Mutating a Minibinder Against a MerR Family Regulator

The target was a MerR family transcriptional regulator from Erwiniaceae, possibly just one domain of the protein. Its site was largely helical, with some loop residues, and mixed hydrophobic side chains with polar and charged ones.

Target sequence: MQIGKLASLTGVSIRMLRYYEKAGLLHPTRSGTNYRHFSQQDVETVRQVLMLNAAGFTLPVIRSLLNCVSSGSAPCEALQVKVHEQLDVIERQMADLDESRGLLQGLLGR

The starting design was a helical minibinder of 83 residues: SDDDEVDKLEFFIEAAAFVLRQAARRGGRLTRFERLQLRLVYRRILRYYRRVRRRARRRGASRYARRVLRRARRILRILRRIL

The predicted pose of the binder on its target:
């Protein structure tokens, strides 16, 4: 599929898909016409990028995470540190939300 | 370049839009995790929006930057309402 179809399927702009390619997240093939050709796997990759982005990971970390899974080589260890850091951020914010909810529930229950 | 910050802003807007679309498919109710995701992304969108807006006021904005700024304002308005 061409980049316009990929953009339609994922809801990501053509400019952002080129940004993903420049960042090493997408590797389209090129034909003799020099047009970028994308596959259904690229749709899944874009969806993974969106999910990891929403979880608070930066673009470089997302790239390393996706490359680490595909290659199975180092430096997955350094990536684990980044994942743990982000999990800690998420856990703290969930705890803060739970605390606020408890306060509000207490006010209503009394 | 000037567009590096605009690209980052659009990147974070796409994350918010993705979560909102997923919620809309289920009738619009946010899960606890989705609400957390949007709070994290909201902070990033606001930070980069302010940087891009400030630069645009001083040096003018490209057509791309103006489009992303408009989208950022719309997304921030939505998020303030639901968060």
């Amino acid at each position: 599929m061409q980049i316009g179809k990929l953009a339609s399927l994922t809801g990501v702009s053509i400019r952002m898909l080129r940004y993903y390619e420049k960042a090493g997240l997408l590797h389209p093939t090129r034909s003799g016409t020099n047009y970028r050709h994308f596959s259904q796997q690229d749709v899944e990759t874009v969806r993974q990028v969106l999910m990891l982005n929403a979880a608070g990971f930066t673009l470089p970390v997302i790239r390393s995470l996706l490359n680490c899974v595909s290659s199975g080589s180092a430096p997955c260890e350094a990536l684990q540190v980044k994942v743990h850091e982000q999990l800690d951020v998420i856990e703290r914010q969930m705890a803060d939300l739970d605390e606020s909810r408890g306060l509000l529930q207490g006010l209503l229950g009394r | 370049s000037d567009d590096d910050e605009v690209d980052k802003l659009e990147f974070f807007i796409e994350a918010a839009a993705f979560v909102l679309r997923q919620a809309a498919r289920r009738g619009g109710r946010l899960t606890r995790f989705e609400r957390l995701q949007l709070r994290l992304v909201y902070r990033r969108i606001l930070r980069y929006y302010r940087r891009v807006r400030r630069r645009a006021r001083r040096r003018g904005a490209s057509r791309y930057a103006r489009r992303v700024l408009r989208r950022a304002r719309r997304i921030l308005r939505i998020l303030r309402r639901i968060l």

All structures and binding outcomes here were predicted by a model, and none was measured in an assay. Each mutant was made from the best design so far, the incumbent, and compared with it. Mutations always refer to the binder.

The first mutant, L36Y/L40S, changed the binder's second helix, where L36 lay against the target's I90, Q93 and M94, and L40 against Q93. All told, it was predicted to bind about as well as the incumbent. Y36 kept I90 and Q93, S40 made no steady contact, and binder R32 picked up M94. The patch seemed tolerant, but the pair was not kept.

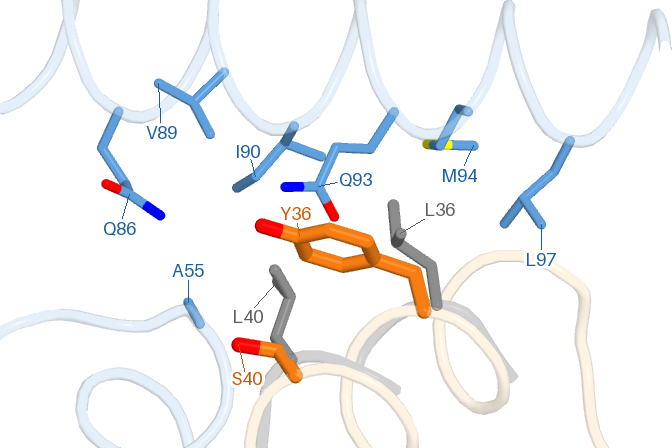
L36Y/L40S near target I90, Q93 and M94, with old side chains in gray, new ones in orange and target residues in blue. Only one of the repeated predictions is pictured each time, with dashes for its possible hydrogen bonds; some don't hold up in repeat predictions, and the text doesn't count them.

A15P altered a first-helix alanine that rested against the target's N53 and A54. The predicted verdict on binding was unfavorable. Proline kept both neighbors, and binder R44 gained hydrogen bonds to N53, but binder F18 lost target M51 and binder Q37 lost A54. Proline lacks a backbone amide hydrogen and may have distorted the helix.

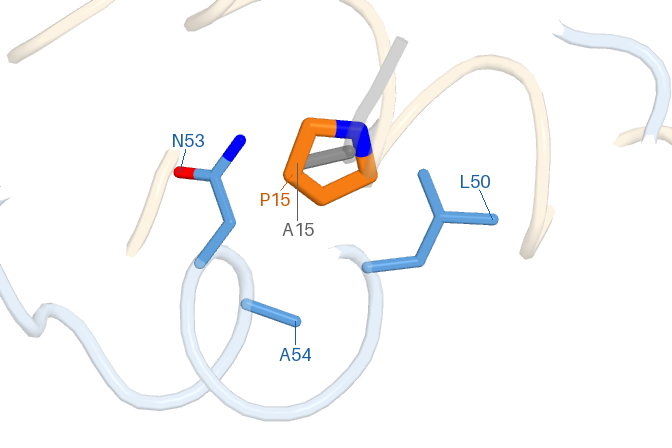
A15P beside target L50, N53 and A54.

E10G/A15E replaced the same alanine along with E10, which hydrogen-bonded to target S13 and touched M16. The computed outcome was a large loss of binding, and the complex could not be placed with confidence. Glycine destabilizes helices, and glutamate may have crowded the alanine's space, but the two effects were not separated.

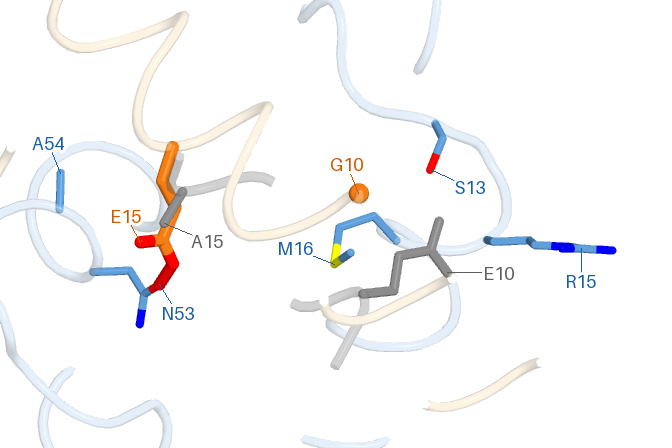
E10G/A15E with target S13, M16, N53 and A54.

R44Q changed a second-helix arginine that lay against target G56 and hydrogen-bonded to its backbone. This variant was predicted to bind more weakly. Q44 had no lasting target contact, probably because glutamine was too short to reach the loop.

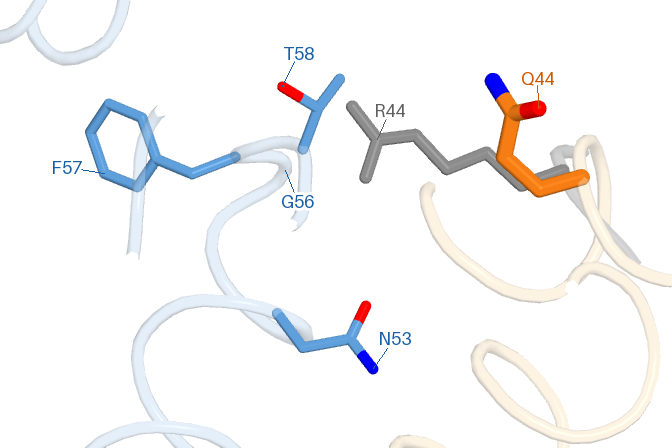
R44Q near target G56, F57 and T58.

K8P/F18D combined two first-helix mutations. K8 only grazed target Y19, whereas F18 sat against L50 and M51. The modelled verdict was strongly unfavorable, with no reliable bound arrangement. A proline within the helix or a carboxylate against hydrophobic side chains could each have been responsible.

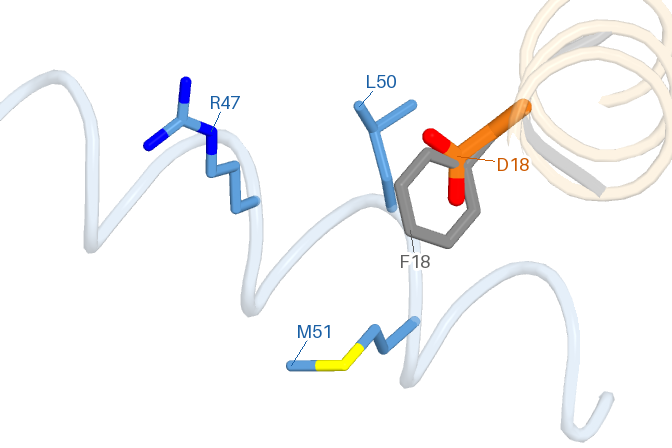
F18D overlaid on the incumbent's pose, with target R47, L50 and M51.

E10D shortened the glutamate that reached target S13 and M16. The outcome was a predicted loss of binding. Aspartate still touched M16 but lost the hydrogen bond to S13, and contacts shifted elsewhere, with binder R44 no longer resting against G56. The charge was unchanged, so shorter reach or aspartate's poorer helix propensity may have mattered.

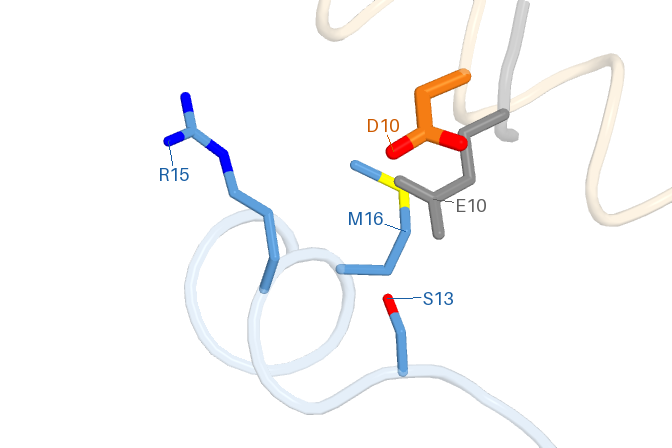
E10D beside target S13, R15 and M16.

F11Q replaced a first-helix phenylalanine nestled among the target's M16, Y20, V49, N53 and L59, with a backbone hydrogen bond to N53. Overall, the variant was expected to bind more weakly. Glutamine hydrogen-bonded to N53 and retained M16 and L59, but lost Y20 and V49. A polar side chain apparently could not match the ring in this largely hydrophobic pocket.

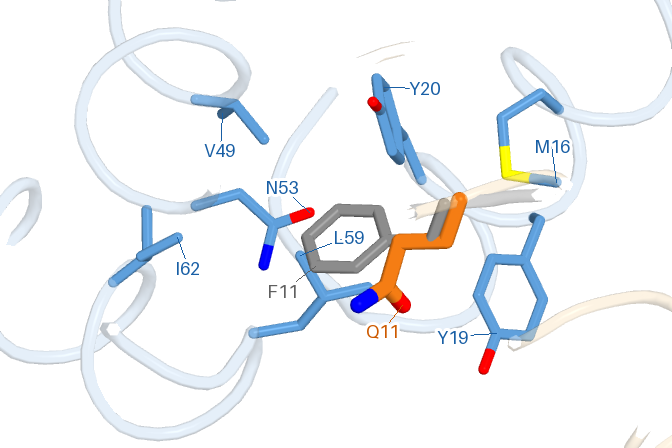
F11Q among target M16, Y20, V49, N53 and L59.

V19E changed a first-helix valine that only brushed target A54. Here the computed verdict was unfavorable. Glutamate made fuller contact with A54, so lost contacts did not explain the result. Placing a charge beside a nonpolar residue, without a partner, may have been costly.

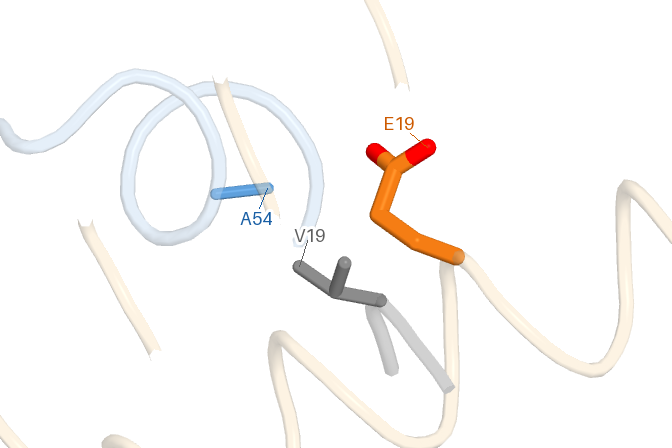
V19E next to target A54.

F12Y added a hydroxyl to a first-helix ring in slight contact with target N53. The predicted outcome was no real change in binding. Tyrosine merely skimmed N53 and T58, as expected of a peripheral position, and the incumbent stayed.

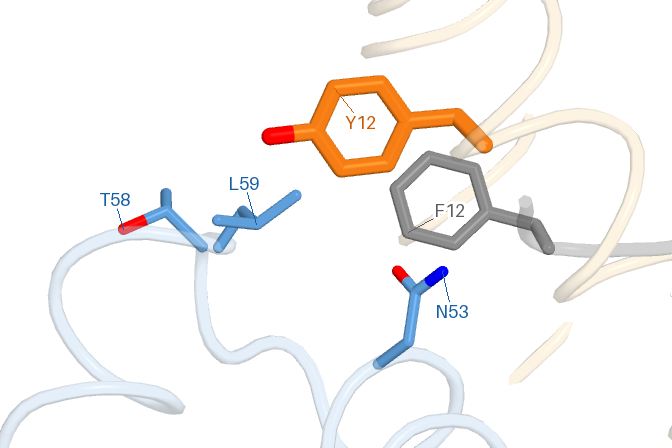
F12Y near target N53, T58 and L59.

F11D/A15M replaced both the pocket phenylalanine and the alanine against target N53 and A54. All told, it was predicted to bind far more weakly, and no dependable complex emerged. Aspartate would bring charge into a hydrophobic pocket and methionine would add bulk at a close approach, though neither was tested alone.

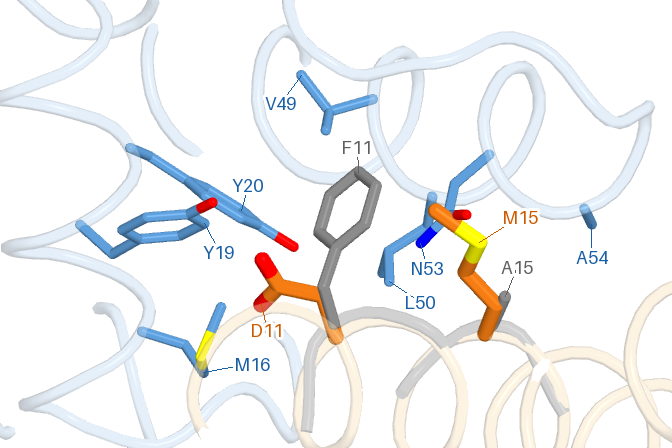
F11D/A15M overlaid on the incumbent's pose, with target M16, Y20, V49, N53 and A54.

R32D reversed the charge of a second-helix arginine that formed a salt bridge with target D98. The modelled verdict was neutral, and the mutation was not kept. D32 made no steady target contact, suggesting that the bridge contributed little, as is common for ion pairs exposed to water.

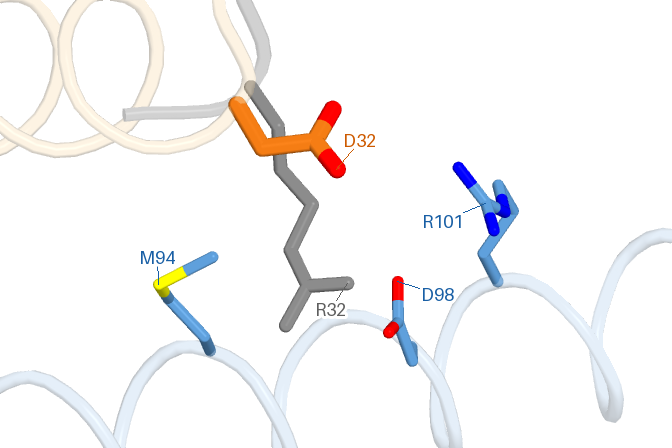
R32D near target M94, D98 and R101.

L36V shortened the leucine lying against target I90, Q93 and M94. The outcome was a predicted gain in binding, and this mutant became the incumbent. Valine kept the same partners, while binder E14 gained a hydrogen bond to the backbone of target S13. The smaller side chain may have let the binder settle better, but the contacts gave no clear explanation, and tyrosine had been tolerated here alongside L40S.

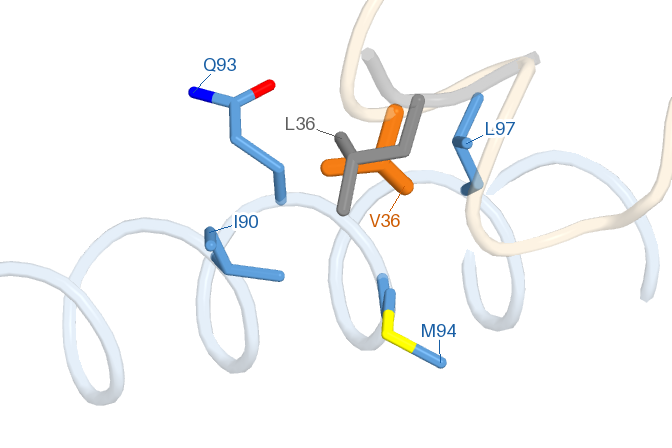
L36V against target I90, Q93, M94 and L97.

F11I/V36L restored that leucine and replaced F11, which now also touched target Y19 in its pocket. The variant was predicted to bind far more weakly. L36 met the same target residues as valine, but I11 retained only Y19 and L59, losing M16, Y20, V49 and N53. The reversion undid an earlier gain, and poor filling of the pocket plausibly added to the loss.

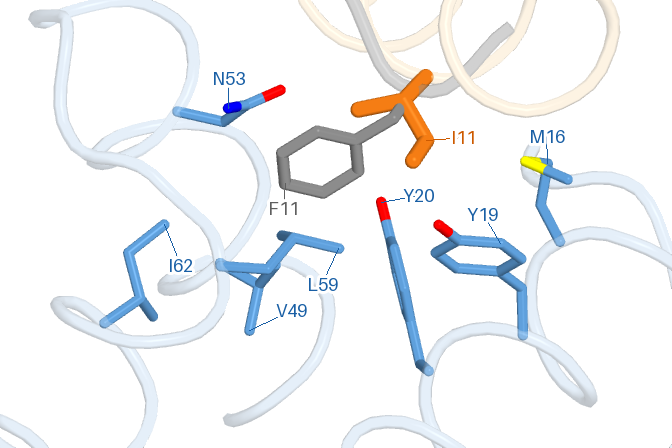
F11I among target M16, Y19, Y20, V49, N53 and L59.

D3S/F12Y changed the first-helix aspartate that formed a salt bridge with target R15, together with the ring that grazed N53. For this pair, the computed verdict was neutral, and neither mutation was kept. Serine hydrogen-bonded to R15 and Y12 remained peripheral. A neutral polar partner seemed sufficient at position 3, perhaps because binder D7 also paired with R15.

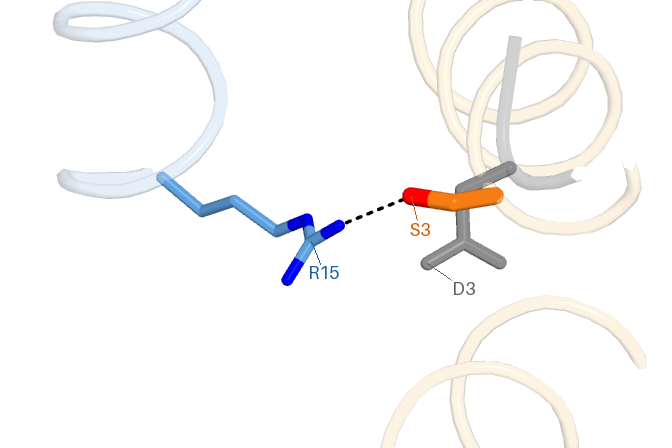
D3S beside target R15.

F12Y/E14D paired the same tyrosine with a shortening of first-helix E14, which touched target V12 and M16 and hydrogen-bonded to the backbone of S13. The predicted outcome was a gain in binding, and both mutations entered the incumbent. Y12 still only grazed N53, while D14 lost the hydrogen bond and just brushed V12, M16 and L50. These contacts did not explain the gain. F12Y had been neutral before, but E14D was never tested alone, so the credit belonged to the pair.

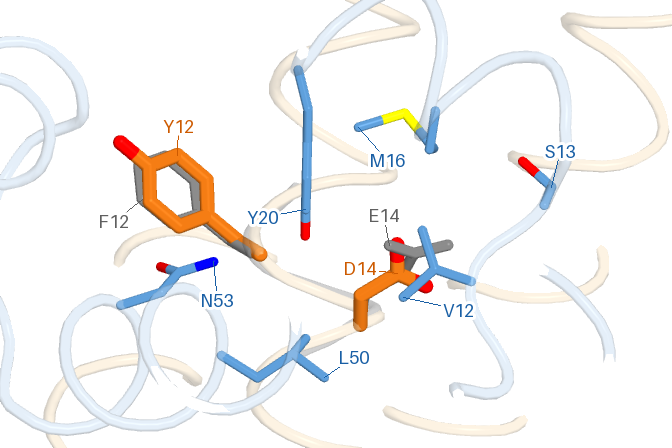
F12Y/E14D with target V12, S13, M16, L50 and N53.

F11W enlarged the ring seated among target M16, Y19, Y20, V49, N53 and L59. On balance, the variant was predicted to bind about the same, so phenylalanine stayed. Tryptophan kept those contacts, reached L25 and I62, and added a hydrogen bond to N53. The pocket appeared to accept a larger aromatic group without rewarding it.

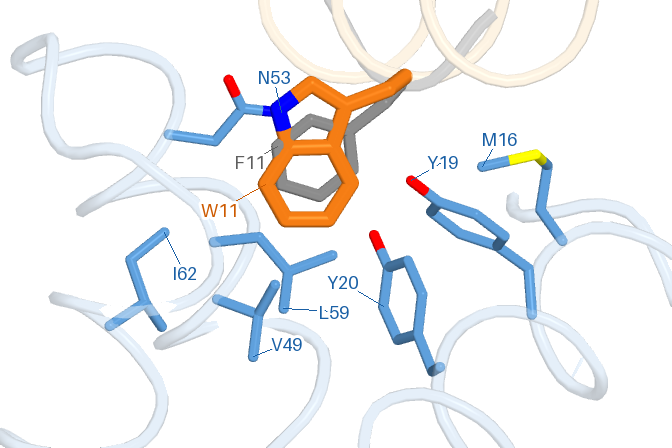
F11W among target M16, Y19, Y20, V49, N53, L59 and I62.

L40F changed a leucine that by then had only slight contact with target A55, I90 and Q93. The modelled verdict was neutral, and the incumbent stood. Phenylalanine lay against those residues and V89, but binder F11 lost Y19 and V49, and binder R32 approached the like charge of target R101. These shifts may have offset the added packing.

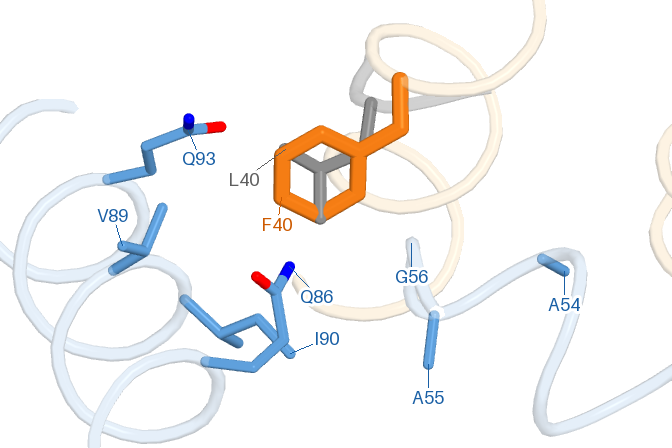
L40F against target A55, V89, I90 and Q93.

The best design overall was therefore F12Y/E14D/L36V, which had a confidently modelled interface and was predicted to bind far better than the start.

Final sequence: SDDDEVDKLEFYIDAAAFVLRQAARRGGRLTRFERVQLRLVYRRILRYYRRVRRRARRRGASRYARRVLRRARRILRILRRIL

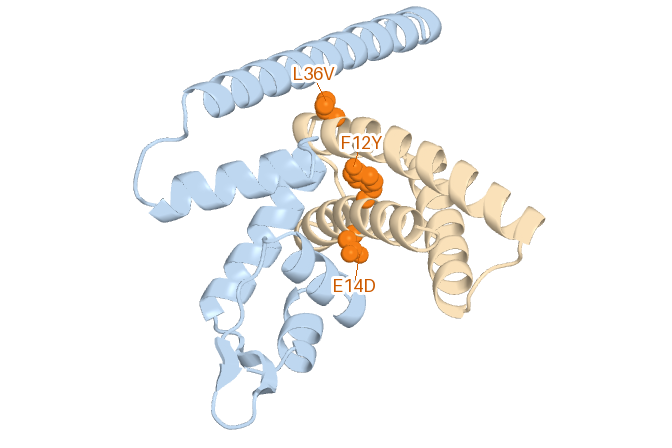
The final complex, with the target in pale blue, the binder in pale orange and the side chains that differ from the start as orange spheres.

For this target, the predictions favored an aromatic side chain at binder position 11, either phenylalanine or tryptophan, in the pocket formed by target M16, Y19, Y20, V49, N53 and L59. They favored keeping a small alanine at 15 against N53 and A54, and a long arginine at 44 to reach the backbone of G56. F18 covered target L50 and M51, although its contribution was never isolated. Valine was preferred to leucine at 36, against I90 and M94, and glutamate to aspartate at 10, beside M16. Y12 and D14 were favored together.

Binder D3, D7 and Y64 surrounded target R15, where position 3 also accepted serine. Positions 32 and 40 appeared permissive. The predictions argued against proline in the first helix, smaller or polar replacements for F11, and acidic side chains at 11, 15, 18 or 19, though of those acidic mutations only V19E was tested alone. Extra contacts did not in themselves improve predicted binding.